Researcher: The binder covers a loop-rich surface of the putative oxidoreductase YdbC, with a few helices and strands bordering the site.

The target sequence is MSTTTSHATTSNDGATTATGSGTFRLGGDLPVTRLGFGAMRITGPGIWGPPANPDEARAVLRRAVELGVTFIDTADSYGPHVSEDLIAEALYPYPDDLVIATKGGLTRQGPNRWTPVARPAYLRQQVEMSLRRLRLDRIDLYQLHRIDPDTPVEDSLGELRALQQEGKIRHIGLSEVSVAELAHARTLVPIVSVQNRYNLVHRTAEDLLDYATRENIAFIPWDPVSTGRLAQPGGVLDTAARDHVASPVQLALAWLLRRSPTMLPIPGTSSVAHLEENIAAAAIDLTDKEFADLAQLGS

The starting design, a helical minibinder of 78 residues, is MSSKSSEEEQDELERKLMIEQIKEALEEVESESNKELLEKMLKEVEEDPEAFRYSMPEPIATVYQLQLEIRRRKRRRR

The two are predicted to dock like this:
């Protein structure tokens, strides 16, 4: 009988698994491996329509799960609908420990075009359609993709709370909010995650990350690996890359994982090779000096 | 030097599309703060030629939000 690697640091074929990144419990009760997968990039250009190679997109999803990813972030707006369909096509029936996080409240009008709509009736419809596309009875994490300026947030969150009480969603998260907006939302409903831009060189959400860390709320960074200029020869990132025999992308992810225990990076790709590169970041242990040196790139 | 992969081709198309859409918005923008934001975004996209960044579930809605503002100002042009 061959070795089964569901919790192992290496897979049966020797590739690094995500398990070294540790575990976070969403809402205190739902464990996820902290290094996850983001599904935005398995769609077409402008996050519109299908990918050029749907077979490879499905292979990337299967490989992520094979390598121990238990947290996949998607949205009804990716494609639209394309990423949710691909997830179901590739992975259903789902492993018991796989958590699929999706979103509603951001509509599409073409490539790179997005409009917030978070009226209660619309959100309810979108939850129902995400359940259908994903072939789920309940969504483990549903994120309000954007606060809709034309809808009181109390109304949007009230509807999500009702859907939660009906058993259609388990946990509620937010995307693209301030500390003040997150704090306000928490007076209305329990919030277990927030998703904002954050990386080595883009730290505008630092106060939100610190708030989420103190409150044990998952912080899901989008754009975690915008590091290209920082990897020049002889720089801090280049030196650490050589010391670890690692890529700049892997070091950026390792830094994020170390920055906060509630950090859930979700790098995405449409390439199996790049997926394996991303997941290998889970095995990197930065020294205190390396972490501090890398942290200074953003300040 | 190897031939481009499917992912590299898609990233190049994505980058070109985004650059085109930012430049289109810049031709119409009247607000100085929105112009500065669009110029910053254009610079970021142009300086990252690999465009295969392993980001992110959050869409880059900023370009479209600015395009929506521009369309609101141009109501009844046709």
């Amino acid at each position: 009988m061959s070795t089964t690697t569901s919790h192992a640091t290496t897979s049966n074929d020797g590739a690094t698994t995500a398990t070294g990144s540790g575990t976070f419990r969403l809402g205190g009760d739902l464990p996820v491996t902290r290094l996850g997968f983001g599904a935005m990039r398995i769609t077409g250009p402008g996050i519109w329509g299908p990918p050029a190679n749907p077979d490879e997109a499905r292979a990337v999803l299967r490989r992520a799960v094979e390598l121990g990813v238990t947290f996949i972030d998607t949205a009804d707006s990716y494609g639209p609908h394309v990423s949710e369909d691909l997830i179901a096509e590739a992975l259903y029936p789902y492993p018991d420990d796989l958590v699929i996080a999706t979103k509603g409240g951001l509509t599409r009008q073409g490539p790179n075009r997005w409009t917030p709509v978070a009226r209660p009736a619309y959100l309810r419809q979108q939850v129902e359609m995400s359940l259908r596309r994903l072939r789920l009875d309940r969504i483990d994490l549903y994120q309000l993709h954007r606060i809709d300026p034309d809808t009181p947030v109390e109304d949007s969150l009230g509807e999500l709370r009702a859907l939660q009480q009906e058993g259609k969603i388990r946990h509620i998260g937010l995307s693209e909010v301030s500390v003040a907006e997150l704090a306000h939302a928490r007076t209305l409903v329990p919030i277990v995650s927030v998703q904002n831009r954050y990386n080595l060189v883009h730290r505008t959400a630092e106060d939100l990350l610190d708030y989420a860390t103190r409150e044990n709320i998952a912080f899901i960074p989008w754009d975690p690996v915008s590091t290209g200029r920082l990897a020049q020869p002889g720089g801090v990132l280049d030196t650490a890359a050589r010391d670890h025999v690692a890529s700049p992308v892997q070091l950026a992810l390792a830094w994020l994982l170390r920055r906060s225990p509630t950090m859930l990076p979700i790098p995405g790709t449409s390439s199996v090779a790049h997926l394996e590169e991303n997941i290998a970041a889970a095995a990197i242990d930065l020294t205190d000096k390396e972490f501090a040196d890398l942290a200074q790139l953003g300040s | 030097m190897s031939s481009k992969s499917s992912e590299e081709e898609q990233d190049e198309l994505e980058r070109k599309l985004m650059i085109e859409q930012i430049k289109e918005a810049l031709e119409e923008v009247e607000s100085e703060s929105n112009k500065e934001l669009l110029e910053k975004m254009l610079k970021e996209v142009e300086e990252d030629p690999e465009a295969f960044r392993y980001s992110m579930p959050e869409p880059i809605a900023t370009v479209y939000q600015l395009q929506l503002e521009i369309r609101r100002r141009k109501r009844r042009r046709r």

Modeller: Every structure here, and every gain, loss or tie, is a computational estimate rather than a measurement.

Researcher: Take p.Glu14Met. In the binder's first helix, Glu14 rests against target Pro45 and hydrogen-bonds to the Gly46 backbone.

Modeller: The mutant is predicted to bind worse than the start, and cannot be placed reliably. Losing that hydrogen bond may matter in this setting.

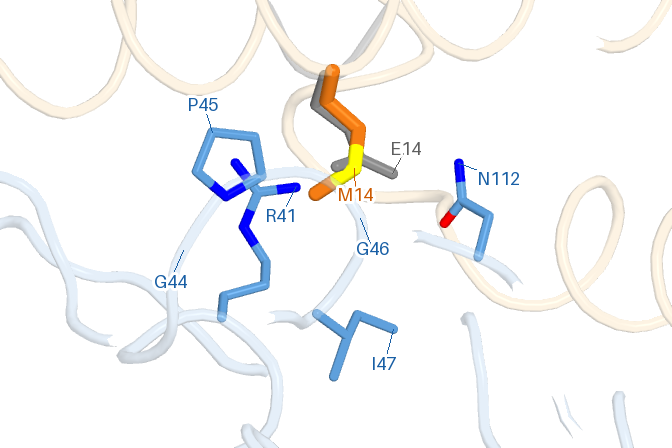
p.Glu14Met near target Pro45 and Gly46, with the old side chain gray, the new one orange and target residues blue. The close-ups each come from a single predicted structure, whose polar contacts are dashed; the text follows the consensus of the predictions, so the two can differ.

Researcher: What about p.Leu17Ile/p.Pro57Gly/p.Arg75Lys? Leu17 touches target Pro111. In the third helix, Pro57 grazes target Met40, and Arg75 has no stable partner.

Modeller: It greatly outperforms the start in silico and becomes the best design so far. The binder shifts: Ile17 meets both target Pro45 and Pro111, Gly57 lies near Trp222 and Asp223, and binder Tyr54 gains a backbone hydrogen bond to Ser226. Lys75 stays unengaged. Removing proline may let the helix settle, but no substitution can be credited alone.

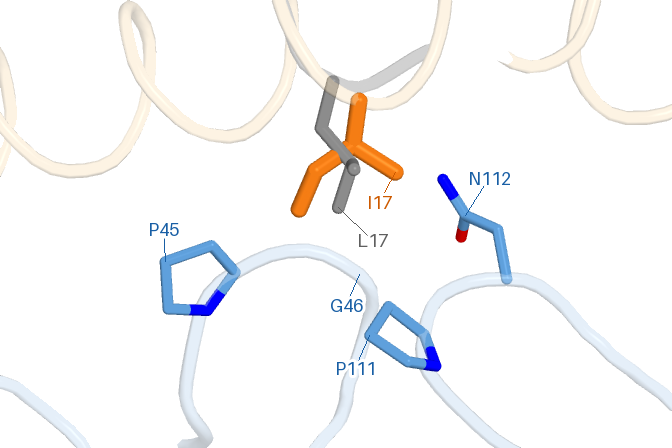
p.Leu17Ile with target Pro45 and Pro111.

Researcher: And p.Glu24Gly/p.Arg53Gln/p.Gly57Asp? Glu24 forms a salt bridge with target Arg113, Arg53 hydrogen-bonds to His274, and Gly57 skims Arg197, Trp222 and Asp223.

Modeller: Predicted binding is far worse, with no dependable placement. Losing the salt bridge or bringing an acid near target Asp223 could each contribute.

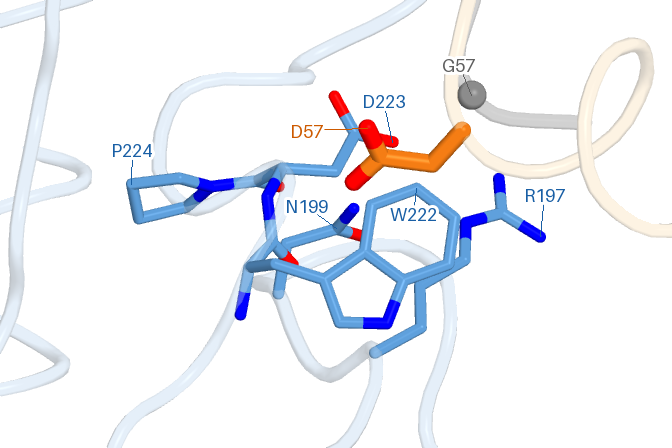
p.Gly57Asp laid onto the earlier pose, near target Arg197, Trp222 and Asp223.

Researcher: Next is p.Glu7Asp/p.Gln10Trp/p.Val45Ala. Glu7 hydrogen-bonds to target Thr269, Ser270 and His274. Gln10 bonds to the Thr43 and Ala52 backbones and touches Gly44 and Pro45. Binder Val45, in the second helix, makes no lasting contact.

Modeller: These are predicted to boost binding greatly, and all carry forward. Asp7 keeps its partners and adds a salt bridge to target Arg41. Trp10 spreads over Arg41, Gly44, Pro45 and Ile47, still bonding to Thr43, while Ala45 stays clear. A shorter acid and a broad ring plausibly fit these loops more closely, though their shares are unknown.

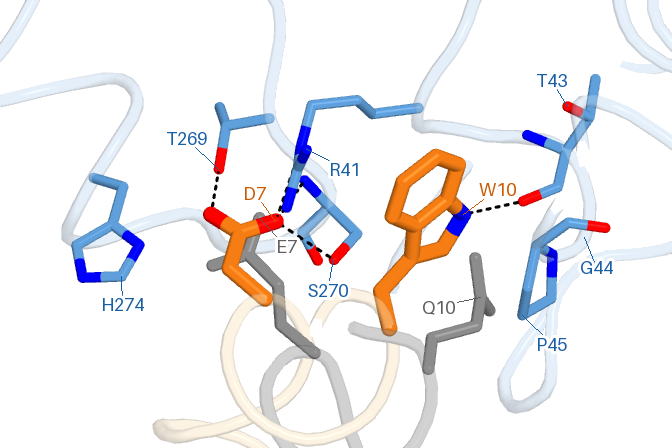
p.Gln10Trp and p.Glu7Asp with target Arg41, Pro45, Thr269 and His274.

Researcher: How does p.Leu13Arg/p.Gln21Ser/p.Glu58Asp fare? Leu13 touches target Pro45, Gln21 hydrogen-bonds to Asn112 and the Pro111 backbone, and Glu58 pairs with Arg197.

Modeller: It underperforms the best design so far in silico. Arg13 and Asp58 keep their partners, but Ser21 only brushes target Asn112, and binder Ile17 leaves Pro111. Serine may be too short to hold that loop.

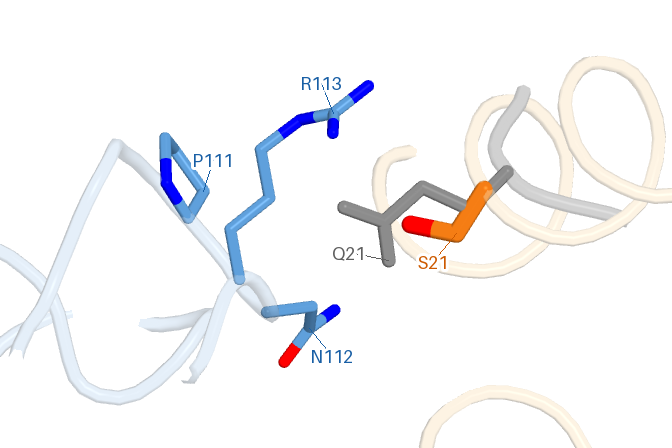
p.Gln21Ser beside target Pro111 and Asn112.

Researcher: Consider p.Ser6His/p.Asp7His/p.Gln21Tyr. Ser6 bonds to target Glu56 and touches Ser270, Asp7 links Arg41, Thr269, Ser270 and His274, and Gln21 holds Pro111 and Asn112.

Modeller: The combination is predicted to be very harmful, leaving the binder's position uncertain. Bulky rings probably disrupt these closely spaced polar contacts, and histidine cannot replace the negative charge facing target Arg41.

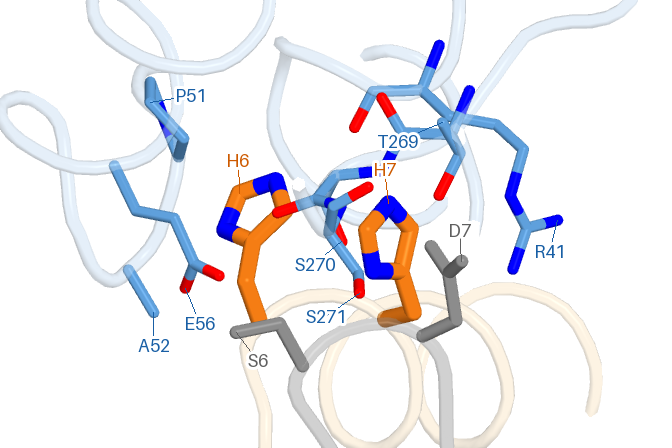
p.Asp7His and p.Ser6His laid onto the earlier pose, near target Arg41, Glu56 and Ser270.

Researcher: What of p.Glu44Arg/p.Glu50Ala/p.Glu58Leu? Glu44 and Glu50 lightly touch target Arg229 and Gln232, respectively, and Glu58 has its salt bridge to Arg197.

Modeller: This is predicted to diminish binding sharply. Arg44 and Ala50 have no steady partners, Leu58 loses the bridge, and binder Tyr54 loses its backbone bonds to target Thr227 and Gly228. Stripping acids from an arginine-bearing surface is a plausible cause.

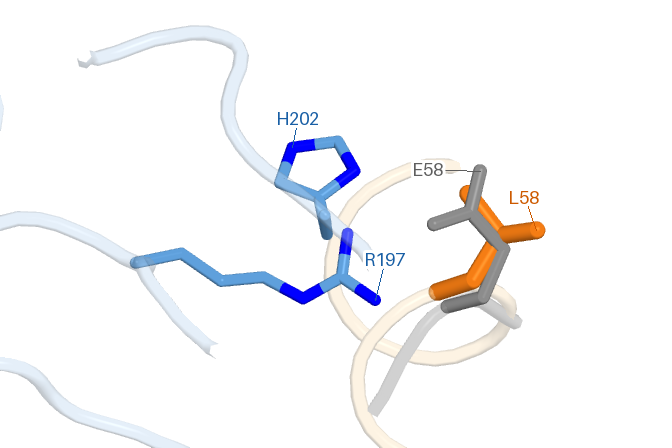
p.Glu58Leu near target Arg197 and His202.

Researcher: Then p.Asp48Val/p.Glu58Gln/p.Lys75Tyr? Asp48, in a binder loop, grazes target Gln232. Glu58 pairs with Arg197, and Lys75 now pairs with Asp150.

Modeller: The mutant is predicted to bind much worse. Gln58 still hydrogen-bonds to target Arg197, but without a charge, while Val48 and Tyr75 are disengaged. The lost salt bridges may explain it.

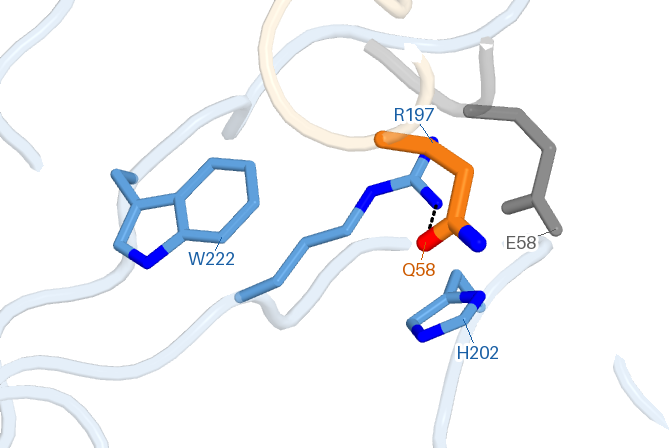
p.Glu58Gln near target Arg197 and Trp222.

Researcher: What does p.Met56Asn do alone? Met56, in the third helix, only grazes target Arg41 and Ser226.

Modeller: It underperforms badly in silico, and no trustworthy arrangement emerges. Such faint contacts don't explain the drop; methionine may support the binder's local shape.

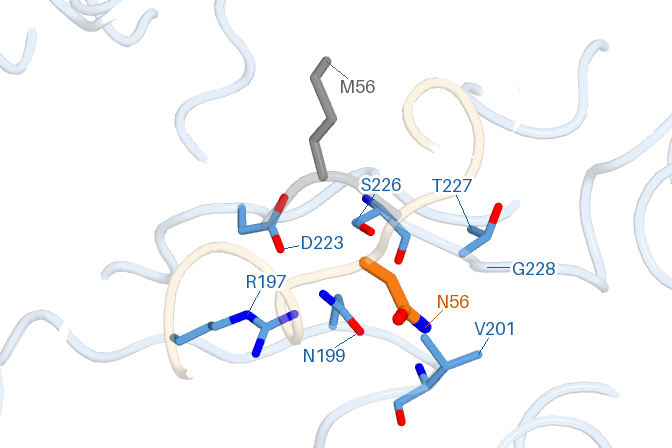
p.Met56Asn laid onto the earlier pose, near target Asp223 and Ser226.

Researcher: And p.Met18Gln/p.Glu50Thr/p.Met56Tyr? Met18 brushes target Asn112, Glu50 brushes Gln232, and Met56 sits lightly by Arg41 and Ser226.

Modeller: Binding is predicted to be far worse. Gln18 still brushes Asn112 and Thr50 disengages. Tyr56 reaches target Met40 and Trp222, but binder Tyr54 loses its backbone bonds to Ser226, Thr227 and Gly228. Perhaps neither a rigid ring nor a short amide can stand in for flexible methionine.

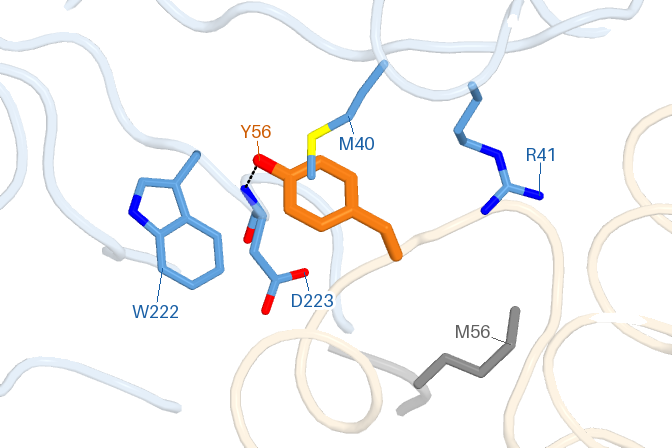
p.Met56Tyr near target Met40 and Trp222, with the old binder laid onto the new pose.

Researcher: What about p.Leu68Ile, where the third helix rests on target Pro116?

Modeller: It is predicted to be harmless, with no gain, so leucine stays. Ile68 meets the same proline, which seems to accept either hydrophobic shape.

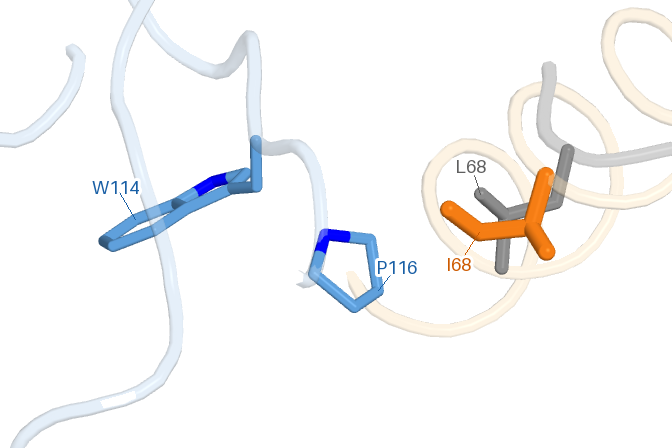
p.Leu68Ile with target Trp114 and Pro116.

Researcher: Take p.Glu44Gln/p.Gly57Asp/p.Tyr64Trp. Glu44 skims target Arg229, Gly57 skims Arg197 and Asp223, and Tyr64 lies against Trp114.

Modeller: These are predicted to diminish binding greatly. Gln44 disengages and Trp64 keeps its partner, but Asp57 presses against target Asp223, and binder Tyr54 again loses its backbone bonds. Charge repulsion would fit both mutants carrying Asp57, though neither isolates it.

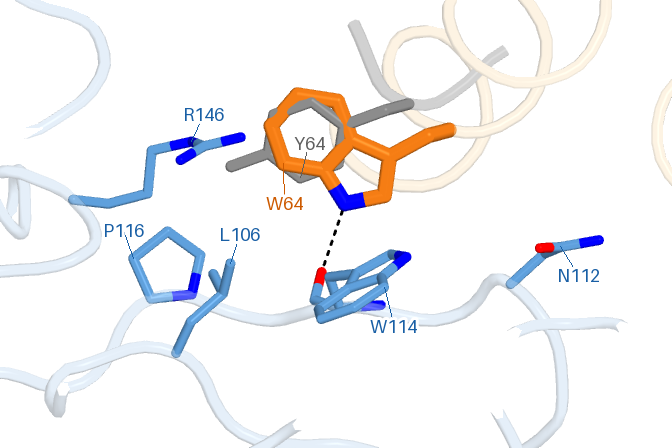
p.Tyr64Trp near target Leu106 and Trp114.

Researcher: How about p.Lys4Pro/p.Glu14Arg/p.Gln21Glu? Lys4, before the first helix, has no regular partner. Glu14 bonds to the target's Gly46 backbone and Asn112, and Gln21 to Pro111 and Asn112.

Modeller: The set is predicted to be very harmful, and the complex is unresolved. Arginine may fit poorly between the loops, and glutamate cannot donate glutamine's hydrogen bond to a backbone carbonyl.

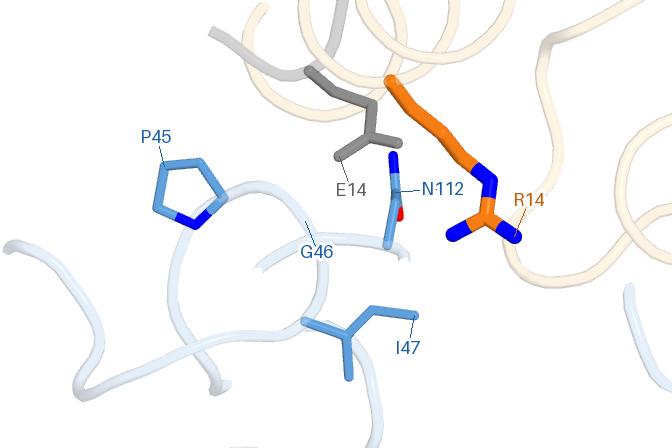
p.Glu14Arg near target Gly46 and Asn112.

Researcher: What happens with p.Glu14Met on the best design so far, where Glu14 bonds to target Gly46 and Asn112?

Modeller: Here it is predicted to be helpful, and it is kept. Met14 nestles against both residues, binder Trp10 gains a bond to the target's Gly44 backbone, and binder Tyr64 reaches Leu106. The same substitution was unfavorable in the starting design, so the shifted pose and new neighbors, Trp10 and Ile17, may have created a niche for an uncharged chain.

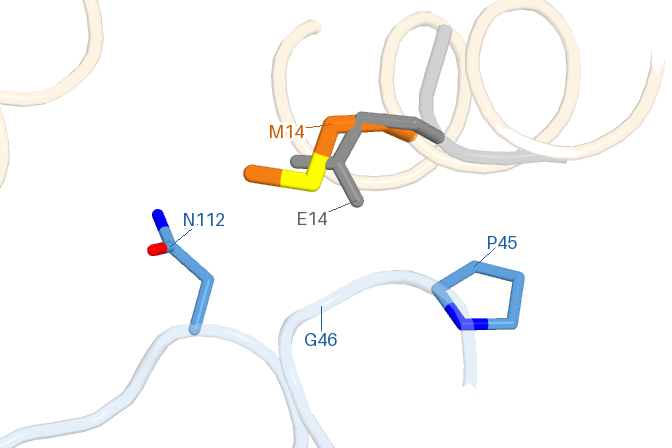
p.Glu14Met with target Pro45, Gly46 and Asn112.

Researcher: And p.Ser5Asp? Ser5, just before the first helix, grazes target His274.

Modeller: Predicted binding is about the same, so serine remains. Asp5 hydrogen-bonds to His274, while binder Tyr54 loses touch with target Gln232. An extra bond at the rim apparently adds little.

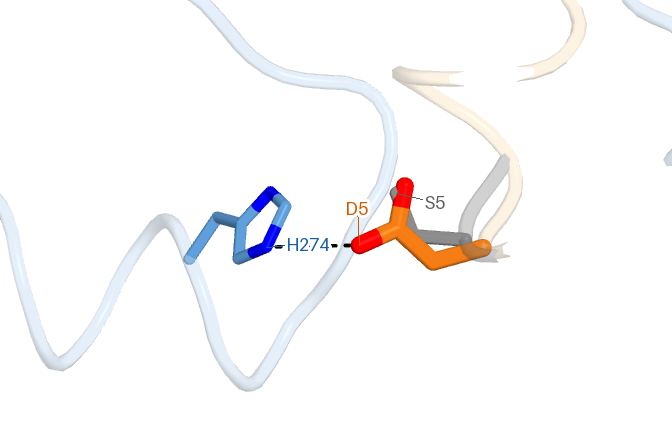
p.Ser5Asp beside target His274.

Researcher: What of p.Ser6Pro? Ser6 now hydrogen-bonds to target Ser270 and its backbone.

Modeller: It ties in silico and is not adopted. Pro6 trades those bonds for snug contact with target Ser270 and Ser271. Proline is often tolerated at the start of a helix, which may apply here.

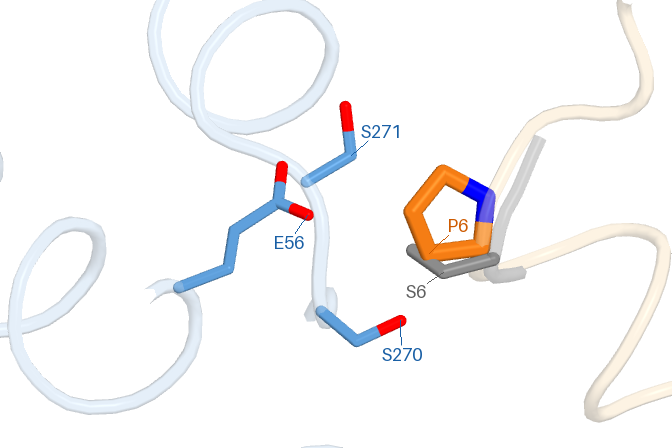
p.Ser6Pro near target Ser270 and Ser271.

Researcher: And p.Leu13Gly, where Leu13 leans on target Pro45?

Modeller: It is predicted to be neutral, and leucine is retained. Gly13 scarcely reaches Pro45, but binder Trp10 and Ile17 also cover that proline, perhaps making leucine dispensable.

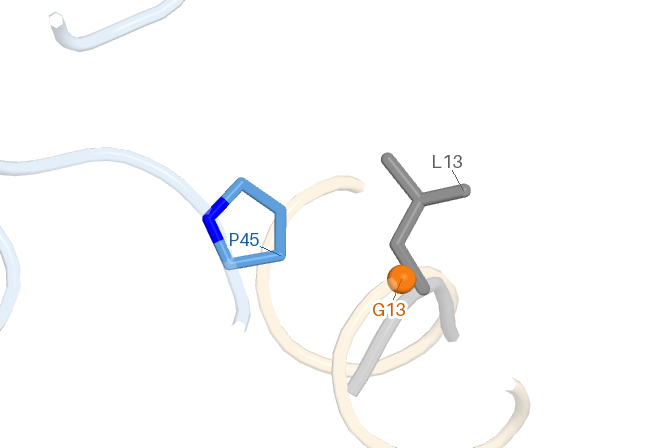
p.Leu13Gly beside target Pro45.

Researcher: Which design comes out best overall?

Modeller: The one carrying p.Glu7Asp/p.Gln10Trp/p.Glu14Met/p.Leu17Ile/p.Val45Ala/p.Pro57Gly/p.Arg75Lys. It is predicted to bind far better than the start, with a confidently modelled interface.

Its sequence is MSSKSSDEEWDELMRKIMIEQIKEALEEVESESNKELLEKMLKEAEEDPEAFRYSMGEPIATVYQLQLEIRRRKKRRR

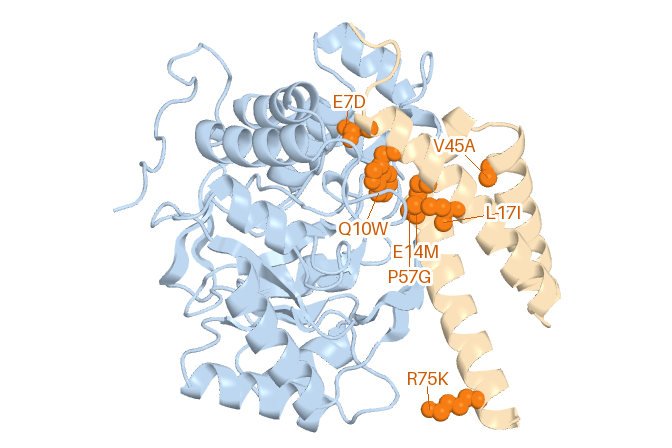
The final complex, with the target pale blue, the binder pale orange and side chains that differ from the start as orange spheres.

Researcher: So what does this target want from a binder?

Modeller: On the binder's first helix, the predictions favor a short acid at 7 for target Arg41, Thr269 and His274, and a broad aromatic at 10 over the Pro45 loop. With those in place, they favor hydrophobic Met14 and Ile17 between that loop and target Pro111 and Asn112, followed by an amide at 21 and an acid at 24 for Arg113.

On the third helix, they favor keeping Tyr54's backbone bonded to target Ser226 through Gly228, with methionine at 56, glycine at 57 and glutamate at 58. Binder Tyr64 and Leu68 supply nonpolar cover for target Trp114 and Pro116, and binder Asp48 and Arg72 pair with target Arg229 and Asp150. Binder positions 5, 6, 13 and 68 allow some latitude.

The clearest thing to avoid is asparagine at 56. Less certainly, since they came in combinations, the predictions disfavor an acid at 57, histidines at 6 and 7, replacing Gln21, and removing charges that face the target's arginines.